Q: What surface of the target does the binder cover?

A: The target is a DUF6702 family protein from Fulvivirga. The binder, a 65-residue helical minibinder, lies across a face of strands and neighbouring loops, where greasy side chains mix with charged ones, and also reaches a helix near the N-terminus. Every structure here, and every gain, loss or tie, is a computational estimate rather than a measurement.

Q: The target sequence is: MYSLLTIFALSFFTLVASSANTYHAIYISVTEIELHHSELSTVSIKIFSDDLKAAIQNFSGKSTTEPDATFIDQNKEAVSSYINKYFQLSLNNKKVTLEYIDHTLEGDAYFINFGFRMNAPISPLSIKAEYLMELFPTQQNVVKINFENEQRFLKFDSSTDTQSVNFD

The starting binder is: MIDIDEILDIFLSVFESLIEKSKESDVDQELGEEIFKVLKELASLKERDEREEFLEKAFETLEKI

In silico complex, binder last:
């Protein structure tokens, strides 16, 4: 059962967090996908702000500003193009273009929201979430997909190819 | 000293177990949401003080399960 493993992992994590470490390199990003038949479907990507800055600077070939609350608004086209290149989503074998909606900066990470319409049969839902892997070989991108009362979880690393899920 | 990457690997192992359960369509939605919440918070915290606050909160949340 998850309870014993969760309790063990949490206890071990608590012990480590008491160590004197003012900065650590965590190479994980989290994506939430909410699928809706009749309203806008969303992709929400959580990325460390300095990692996004590094990615956009590398992607555009241009020096960028500091990764503060204004950064994405100042670099909106590059951010959108970057995510659409490195986060590939297909529904029924048709590629989806993600449209930027908004973002927040919470702590040291951006929450970036994108939208798309889901009007055709959705299966297979195919994803390749490879953003930041061009810079950080140990990057892992985790994805949660919600559709009605169903959930799917995916994990991507540098060795992971496109993964597909089916709903009903 | 304890390597933060080792801690991350532990949480990712728990998440991989949830991935397997999700493929079987028997995932405990409450547990799945709580583990994902832990990963989501880890993905946003670089400062030690924020990590300590997160751990206290995460521990309280998981005790409810």
């Amino acid at each position: 059962m998850y309870s014993l493993l969760t309790i063990f992992a949490l206890s071990f994590f608590t012990l480590v967090a008491s160590s004197a470490n003012t900065y650590h390199a965590i190479y994980i990003s989290v994506t939430e996908i909410e699928l809706h038949h009749s309203e806008l479907s969303t992709v929400s990507i959580k990325i460390f702000s300095d990692d996004l800055k590094a990615a956009i600077q590398n992607f555009s070939g241009k020096s960028t500003t500091e990764p503060d609350a204004t950064f994405i608004d100042q670099n909106k086209e590059a951010v959108s193009s970057y995510i659409n290149k490195y986060f590939q989503l297909s529904l029924n074998n048709k590629k989806v273009t993600l449209e930027y909606i908004d973002h927040t900066l919470e702590g040291d990470a951006y929450f970036i929201n994108f939208g798309f319409r889901m009007n055709a049969p959705i299966s297979p839902l195919s994803i390749k979430a490879e953003y930041l892997m061009e810079l950080f070989p140990t990057q892992q991108n985790v994805v949660k997909i919600n559709f009605e009362n169903e959930q799917r979880f995916l994990k991507f690393d540098s060795s992971t190819d496109t993964q597909s899920v089916n709903f009903d | 000293m304890i390597d933060i990457d080792e801690i991350l690997d532990i949480f990712l192992s728990v998440f991989e177990s949830l991935i397997e359960k999700s493929k079987e369509s028997d995932v405990d939605q409450e547990l799945g949401e709580e583990i994902f919440k832990v990963l989501k918070e880890l993905a946003s915290l670089k400062e030690r003080d924020e990590r300590e606050e997160f751990l206290e909160k995460a521990f309280e949340t998981l005790e409810k399960i």

Should L18Q go into an affinity-maturation round?

A: It is optional; predicted binding seems unaffected. Neither leucine nor glutamine at this position in the binder's first helix keeps a steady hold on the target. Binder Ile2 loses touch with target Leu15 at no evident cost. The starting design remains the running best.

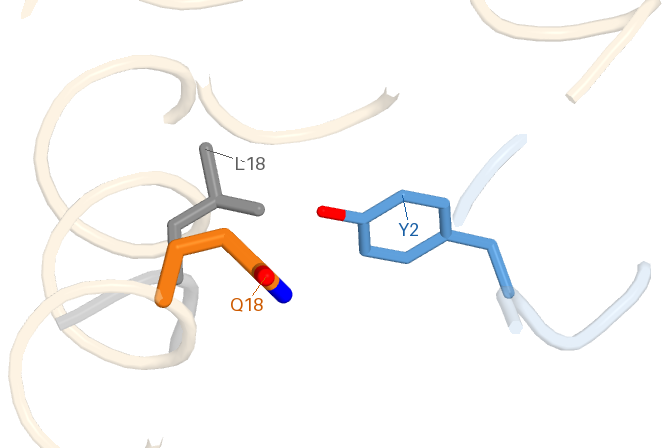
L18Q near target Tyr2, with the old side chain gray, the new one orange and target residues blue. The close-ups each come from a single predicted structure, whose polar contacts are dashed; the text counts only contacts that most of the models share.

Q: Is S17V with L62V an improvement or a regression?

A: Neither; it is predicted to perform on par. Binder position 17, in the first helix, stays off the target. In the third helix, the shorter Val62 gives up leucine's contact with target Thr6, and the binder shifts. That contact appears dispensable.

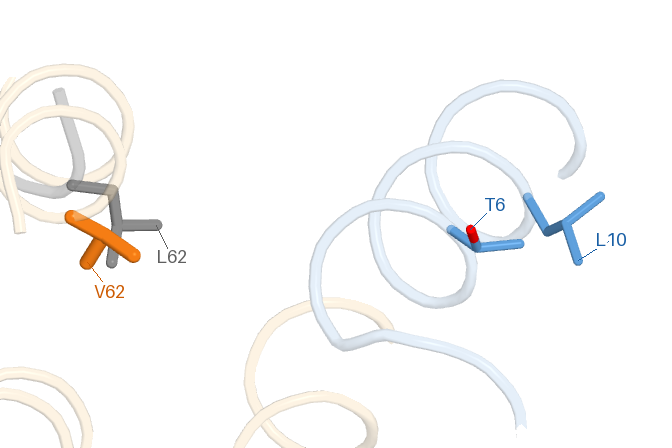
L62V with target Thr6 and Leu10.

Q: Is the effect of Q29P with E33V positive, negative or null?

A: Negative, as predicted, and the mutant has no reliable placement. In the binder's second helix, Gln29 only grazes the target, while Glu33 forms a salt bridge with target Lys144 and a hydrogen bond to Gln151. Valine can make neither, and proline may disturb the helix, so either change could be responsible.

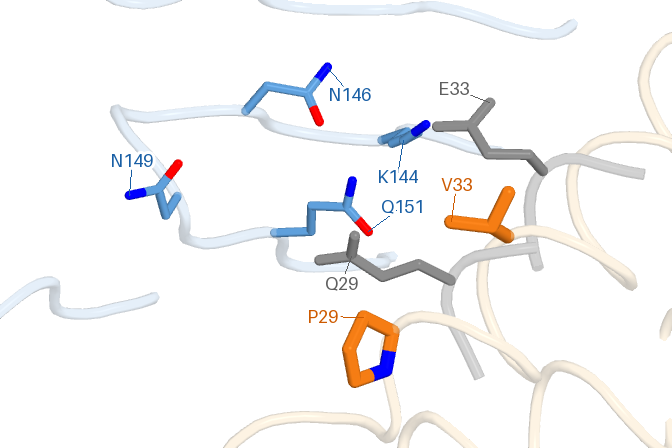
E33V and Q29P with target Lys144, Asn146, Asn149 and Gln151.

Q: Would G32I make the binder better?

A: Probably, yes; predicted binding improves. Gly32, in the binder's second helix, hardly reaches target Phe153, whereas isoleucine rests against the ring. Covering that exposed aromatic surface is the likely benefit, and replacing glycine may also steady the helix. Binder Leu12 picks up target Gln140, while binder Glu33 loses its hydrogen bond. This mutant becomes the running best.

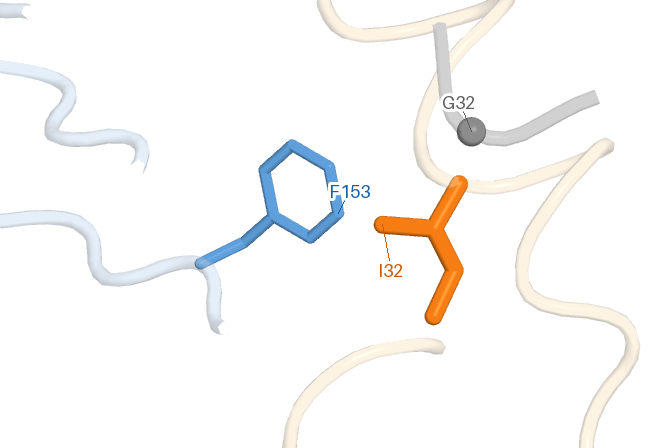
G32I with target Phe153.

Q: Should L8M, F15L and K46H go forward together?

A: No; they seem to undermine predicted binding. In the binder's first helix, Met8 keeps target Ile28 but loses Ile26, and Leu15 keeps target Val142 but loses Phe153. In a binder loop, His46 gives up lysine's salt bridge to target Asp50 and its contacts with Tyr23 and Phe48. The binder shifts, and no single loss can be blamed.

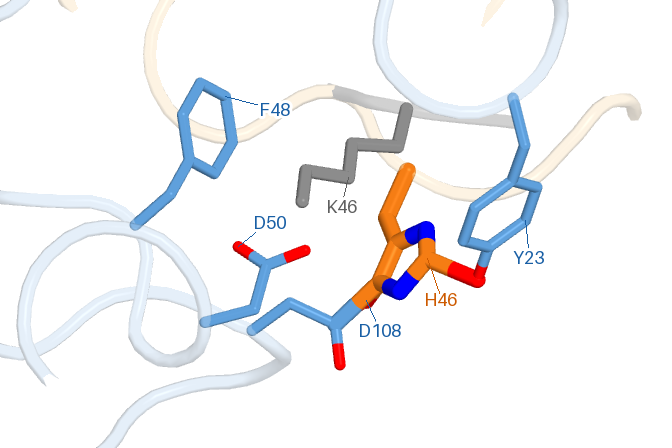
K46H with target Tyr23, Phe48, Asp50 and Asp108.

Q: Is the mutant with L12S, L18F and E33I an improvement or a regression?

A: A large predicted regression, with no dependable docking. Serine removes most of the binder's Leu12 side chain, which lies against target Gln140 and Lys155, and Ile33 cannot pair with target Lys144. Binder position 18 has no steady contact to lose. Lost packing and lost charge are both plausible causes.

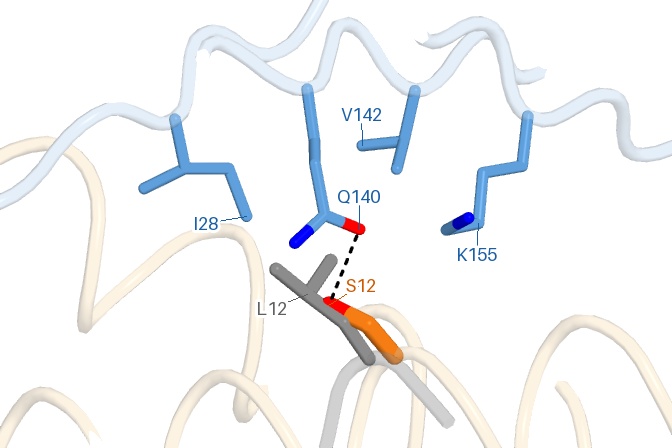
L12S with target Ile28, Gln140, Val142 and Lys155.

Q: What is the effect of L8A on affinity?

A: Null, by prediction. Binder Leu8 touches target Ile26 and Ile28, while alanine only brushes Ile28. The binder resettles and its Leu12 reaches Ile28, which may compensate. Position 8 apparently does not need a large side chain.

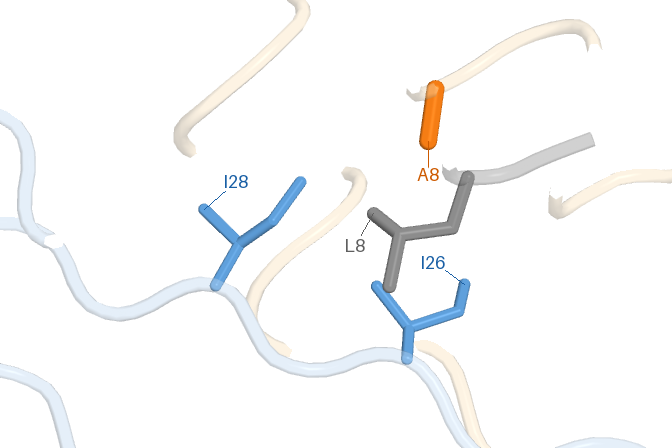
L8A with target Ile26 and Ile28.

Q: Would L12Q, E16W and K46R make the binder better?

A: Probably not; predicted binding is far worse. Binder Gln12 hydrogen-bonds to target Gln140, Trp16 spreads over target Val142 and Phe153 through Lys155, and Arg46 adds a salt bridge to target Asp51. However, binder Glu16's salt bridge to Lys155 goes, and binder Phe15 and Phe36 both lose Val142. The bulky tryptophan may displace better packing, though it is not tested alone.

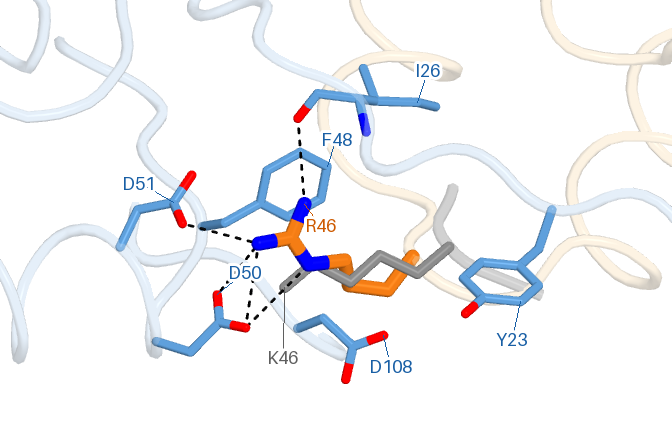
K46R with target Tyr23, Ile26, Phe48, Asp50, Asp51 and Asp108.

Q: Do I32L and L62I belong in a maturation round?

A: They are optional; computed binding looks unaffected. Binder Leu32 covers target Phe153 as isoleucine does, suggesting that either aliphatic shape serves. Binder position 62 goes from a faint contact to no steady one. The running best keeps Ile32.

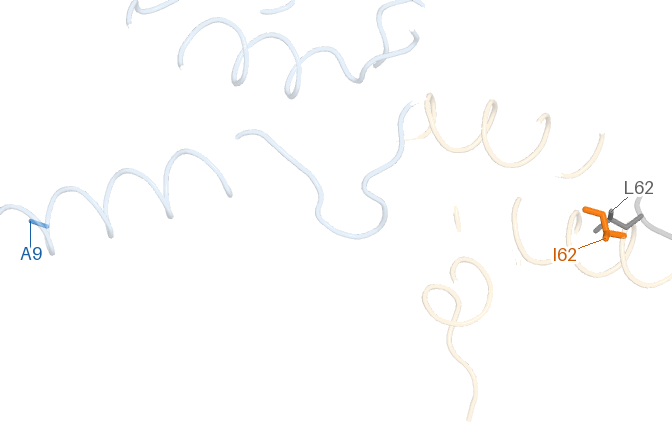
L62I with target Ala9.

Q: Is F15L with Q29S an improvement or a regression?

A: A large predicted regression, leaving the binder's position uncertain. Binder Phe15 spans target Val142 and Phe153, whereas binder Gln29 is marginal to the interface. Both mutants containing F15L fare worse, which points to the lost aromatic ring without proving it responsible.

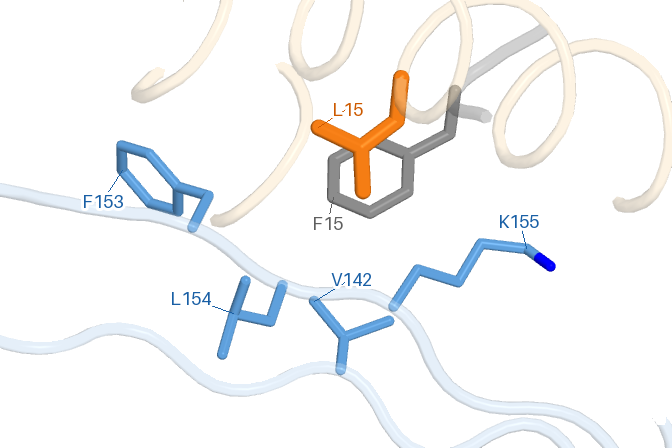
F15L with target Val142, Phe153, Leu154 and Lys155.

Q: Is the effect of K40R positive, negative or null?

A: Null in the prediction. In the binder's second helix, arginine keeps lysine's contact with target Val30 and its salt bridge to target Glu32, though a backbone hydrogen bond to target Lys46 goes. Either long, positive side chain seems to suit this spot.

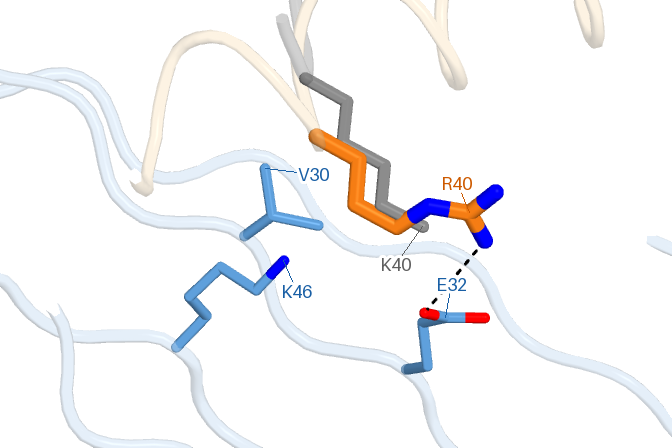
K40R with target Val30, Glu32 and Lys46.

Q: Would R48V make the binder better?

A: Probably not; predicted binding looks unchanged. Arg48, in the binder's third helix, only skims target Ala20 through Tyr23, and valine makes no steady contact. There seems to be little to lose at this edge.

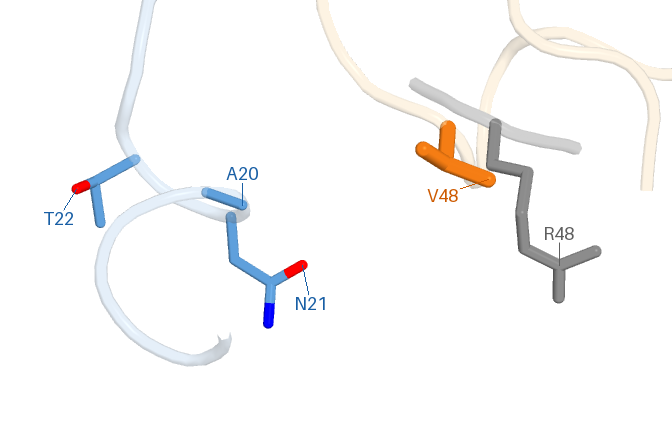
R48V with target Ala20, Asn21 and Thr22.

Q: Should F36Y and A43I go into a maturation round?

A: Yes; they seem to boost predicted binding. In the binder's second helix, Tyr36 retains phenylalanine's contacts with target Val30, Glu32, Val142, Lys144 and Phe153, and adds a hydrogen bond to Glu32. In the following loop, Ile43 fills space that alanine hardly occupies, against target Ile28, Ser29, Val30, Lys46 and Phe48. The binder shifts, losing its Lys46 bridge to target Asp50 but pairing its Arg51 with target Asp108. Either change may contribute, and both enter the running best.

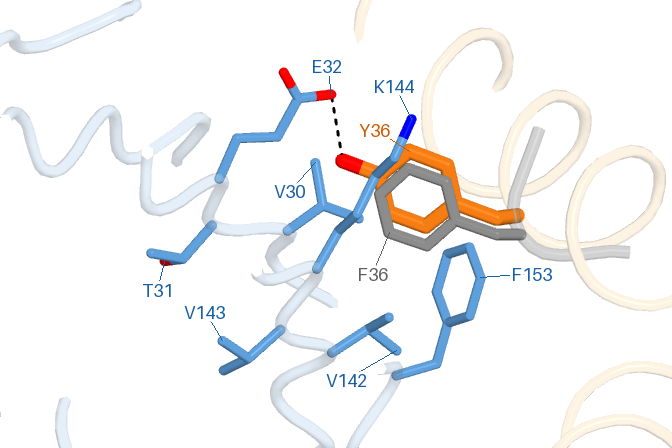
F36Y with target Val30, Glu32, Val142, Lys144 and Phe153.

Q: Is the mutant with I43Q, R48P and R51K an improvement or a regression?

A: A large predicted regression, with no trustworthy bound arrangement. Binder Gln43 brings a polar group to a largely greasy site, and Pro48 may distort the third helix. Lys51 keeps the charge but may not reproduce arginine's contacts with target Ile26, Phe48 and Asp108. Their shares cannot be separated.

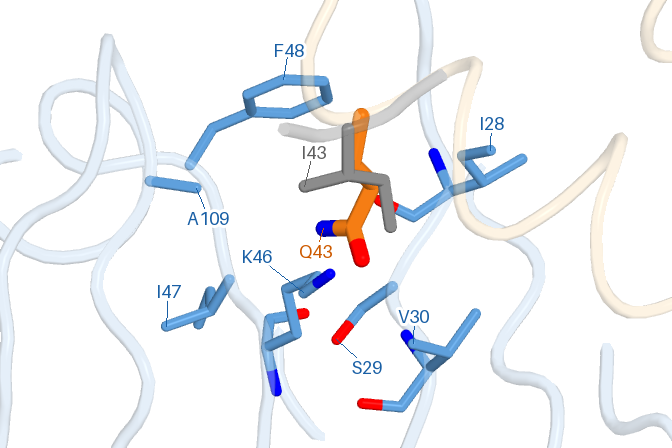
I43Q laid onto the earlier design's pose, with target Ile28, Ser29, Val30, Lys46 and Phe48.

Q: What is the effect of D5G with I32F?

A: Strongly negative, as computed. Binder Asp5 only grazes the target, and Phe32 still meets target Phe153. The binder shifts and its Lys40 loses packing against target Lys46, but the contacts hardly explain so large a drop. Glycine may loosen the first helix, or the ring may be too bulky.

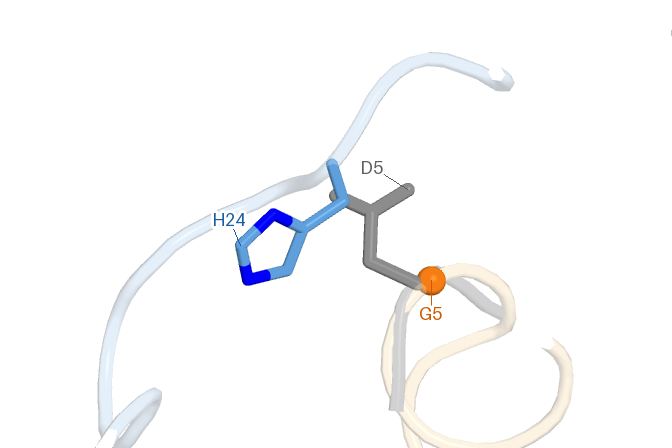
D5G near target His24, with the old binder laid onto the new pose.

Q: Would I43Q with I65M make the binder better?

A: Probably not; predicted binding looks worse. Binder Gln43 hydrogen-bonds to the backbone of target Ile28, Val30 and Lys46, but loses packing on Val30, and the binder moves. Position 65, at the binder's end, stays off the target, so I43Q is the likelier cause. Hydrogen bonds apparently do not replace a hydrophobic fit here.

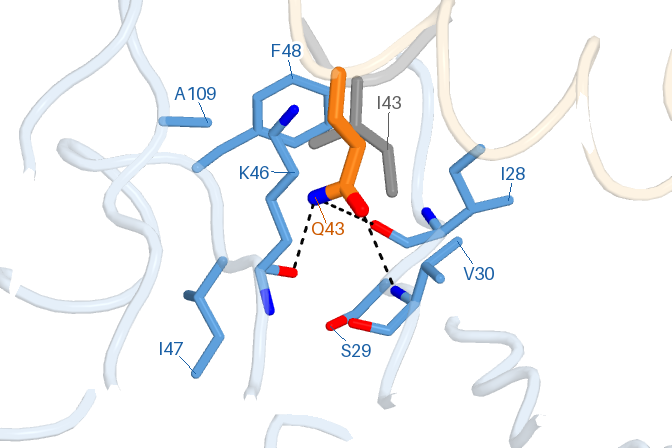
I43Q with target Ile28, Ser29, Val30, Lys46 and Phe48, with the old binder laid onto the new pose.

Q: Should L8V, D9Q and S22E go forward together?

A: Yes; they seem to raise predicted affinity. Binder Val8 moves from target Ile26 to Ile28, and binder Ile4 takes over Ile26. Binder Gln9 hydrogen-bonds to target Gln140, where aspartate has no steady contact, and Glu22, in a binder loop, stays clear. The gain comes despite lost salt bridges from binder Glu33 and Arg51. A better-seated first helix may explain it, though no change is isolated. All three join the running best.

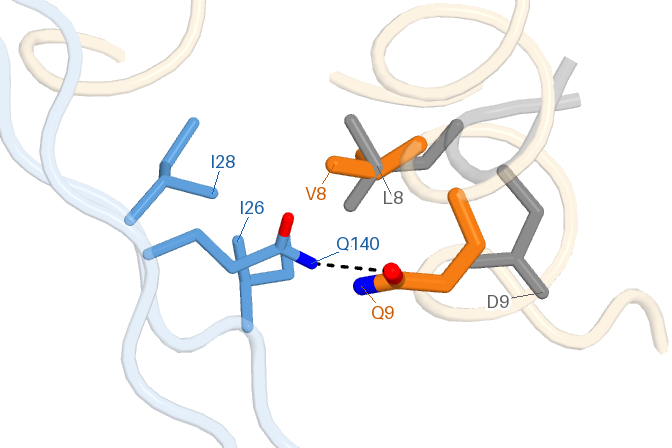
L8V and D9Q with target Ile26, Ile28 and Gln140, with the old binder laid onto the new pose.

Q: Is V14T with S44G an improvement or a regression?

A: A predicted improvement. Binder position 14, in the first helix, stays off the target. In the loop, Gly44 trades serine's contacts with target Lys46 and Glu106 for a backbone hydrogen bond to target Asp108. Binder Ile43 gains a backbone hydrogen bond to target Lys46, and binder Arg51 regains Asp108. Glycine may let the loop settle closer, though Thr14 could contribute. Both changes enter the running best.

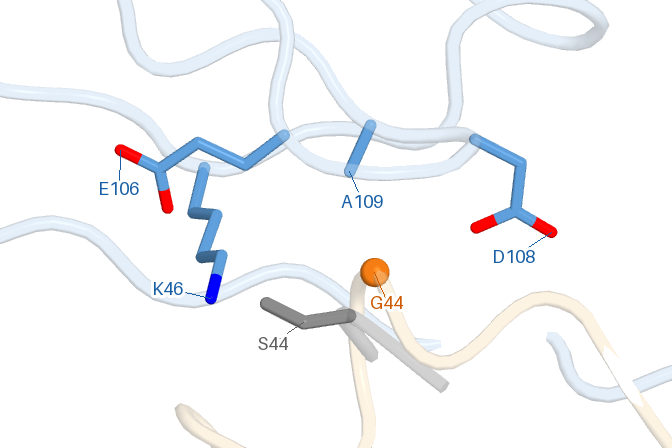
S44G with target Lys46, Glu106, Asp108 and Ala109.

Q: Is the effect of L12F with K40H positive, negative or null?

A: Negative, by prediction. Binder Phe12 reaches beyond target Gln140 to Ile28, Val142 and Lys155, but His40 loses lysine's salt bridge to target Glu32, and binder Arg51 loses Asp108. Since arginine is tolerated at binder position 40, lost charge is a plausible cause, though crowding by Phe12 is possible too.

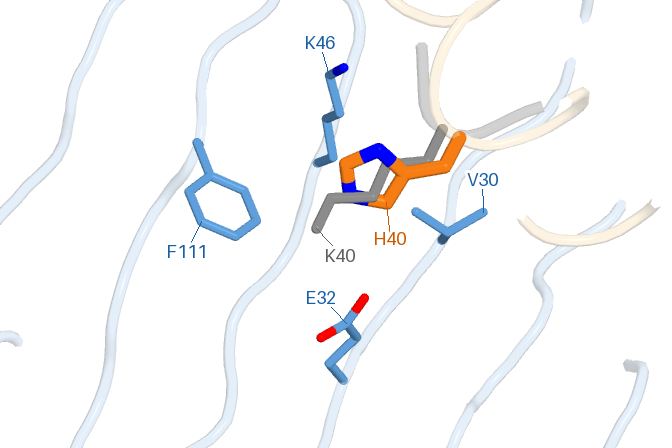
K40H with target Val30, Glu32, Lys46 and Phe111.

Q: Which design comes out best overall?

A: The one carrying L8V, D9Q, V14T, S22E, G32I, F36Y, A43I and S44G. Its predicted binding is far better than the start's, and its interface is modelled with confidence.

Its sequence is: MIDIDEIVQIFLSTFESLIEKEKESDVDQELIEEIYKVLKELIGLKERDEREEFLEKAFETLEKI

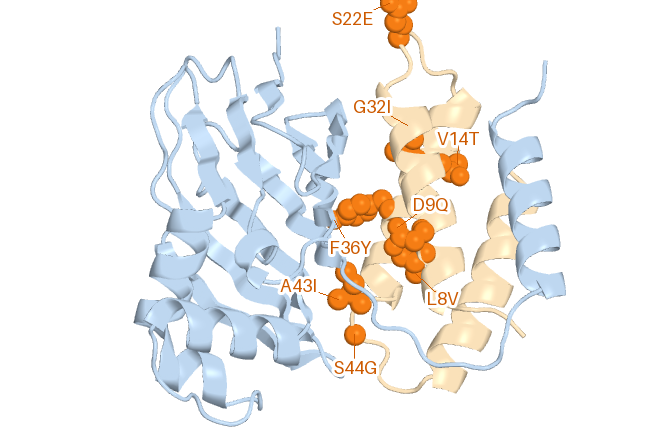
The final complex, with the target pale blue, the binder pale orange and side chains that differ from the start as orange spheres.

Q: What does this target want from a binder?

A: The predictions favor hydrophobic cover of two patches. Around target Val142 and Phe153, they favor binder Phe15, Tyr36 and isoleucine or leucine at 32. Around target Ile28, Val30 and Phe48, they favor binder Ile43, with a modest side chain sufficing at 8.

Polar partners surround these patches. Target Glu32 takes binder Tyr36's hydroxyl and lysine or arginine at 40. Target Lys155 pairs with binder Glu16, target Gln140 with binder Gln9 and Leu12, and target Asp108 with binder Arg51 and the backbone of Gly44. Binder positions 17, 18 and 62 look tolerant of the changes tried.

The predictions disfavor glutamine at binder position 43 and, on evidence from combined changes only, shrinking Phe15, replacing Leu12, large rings at 16 or 32, histidine at 40, and proline or glycine in the helices. Extra contacts do not ensure better predicted binding when existing packing or charge pairs are lost.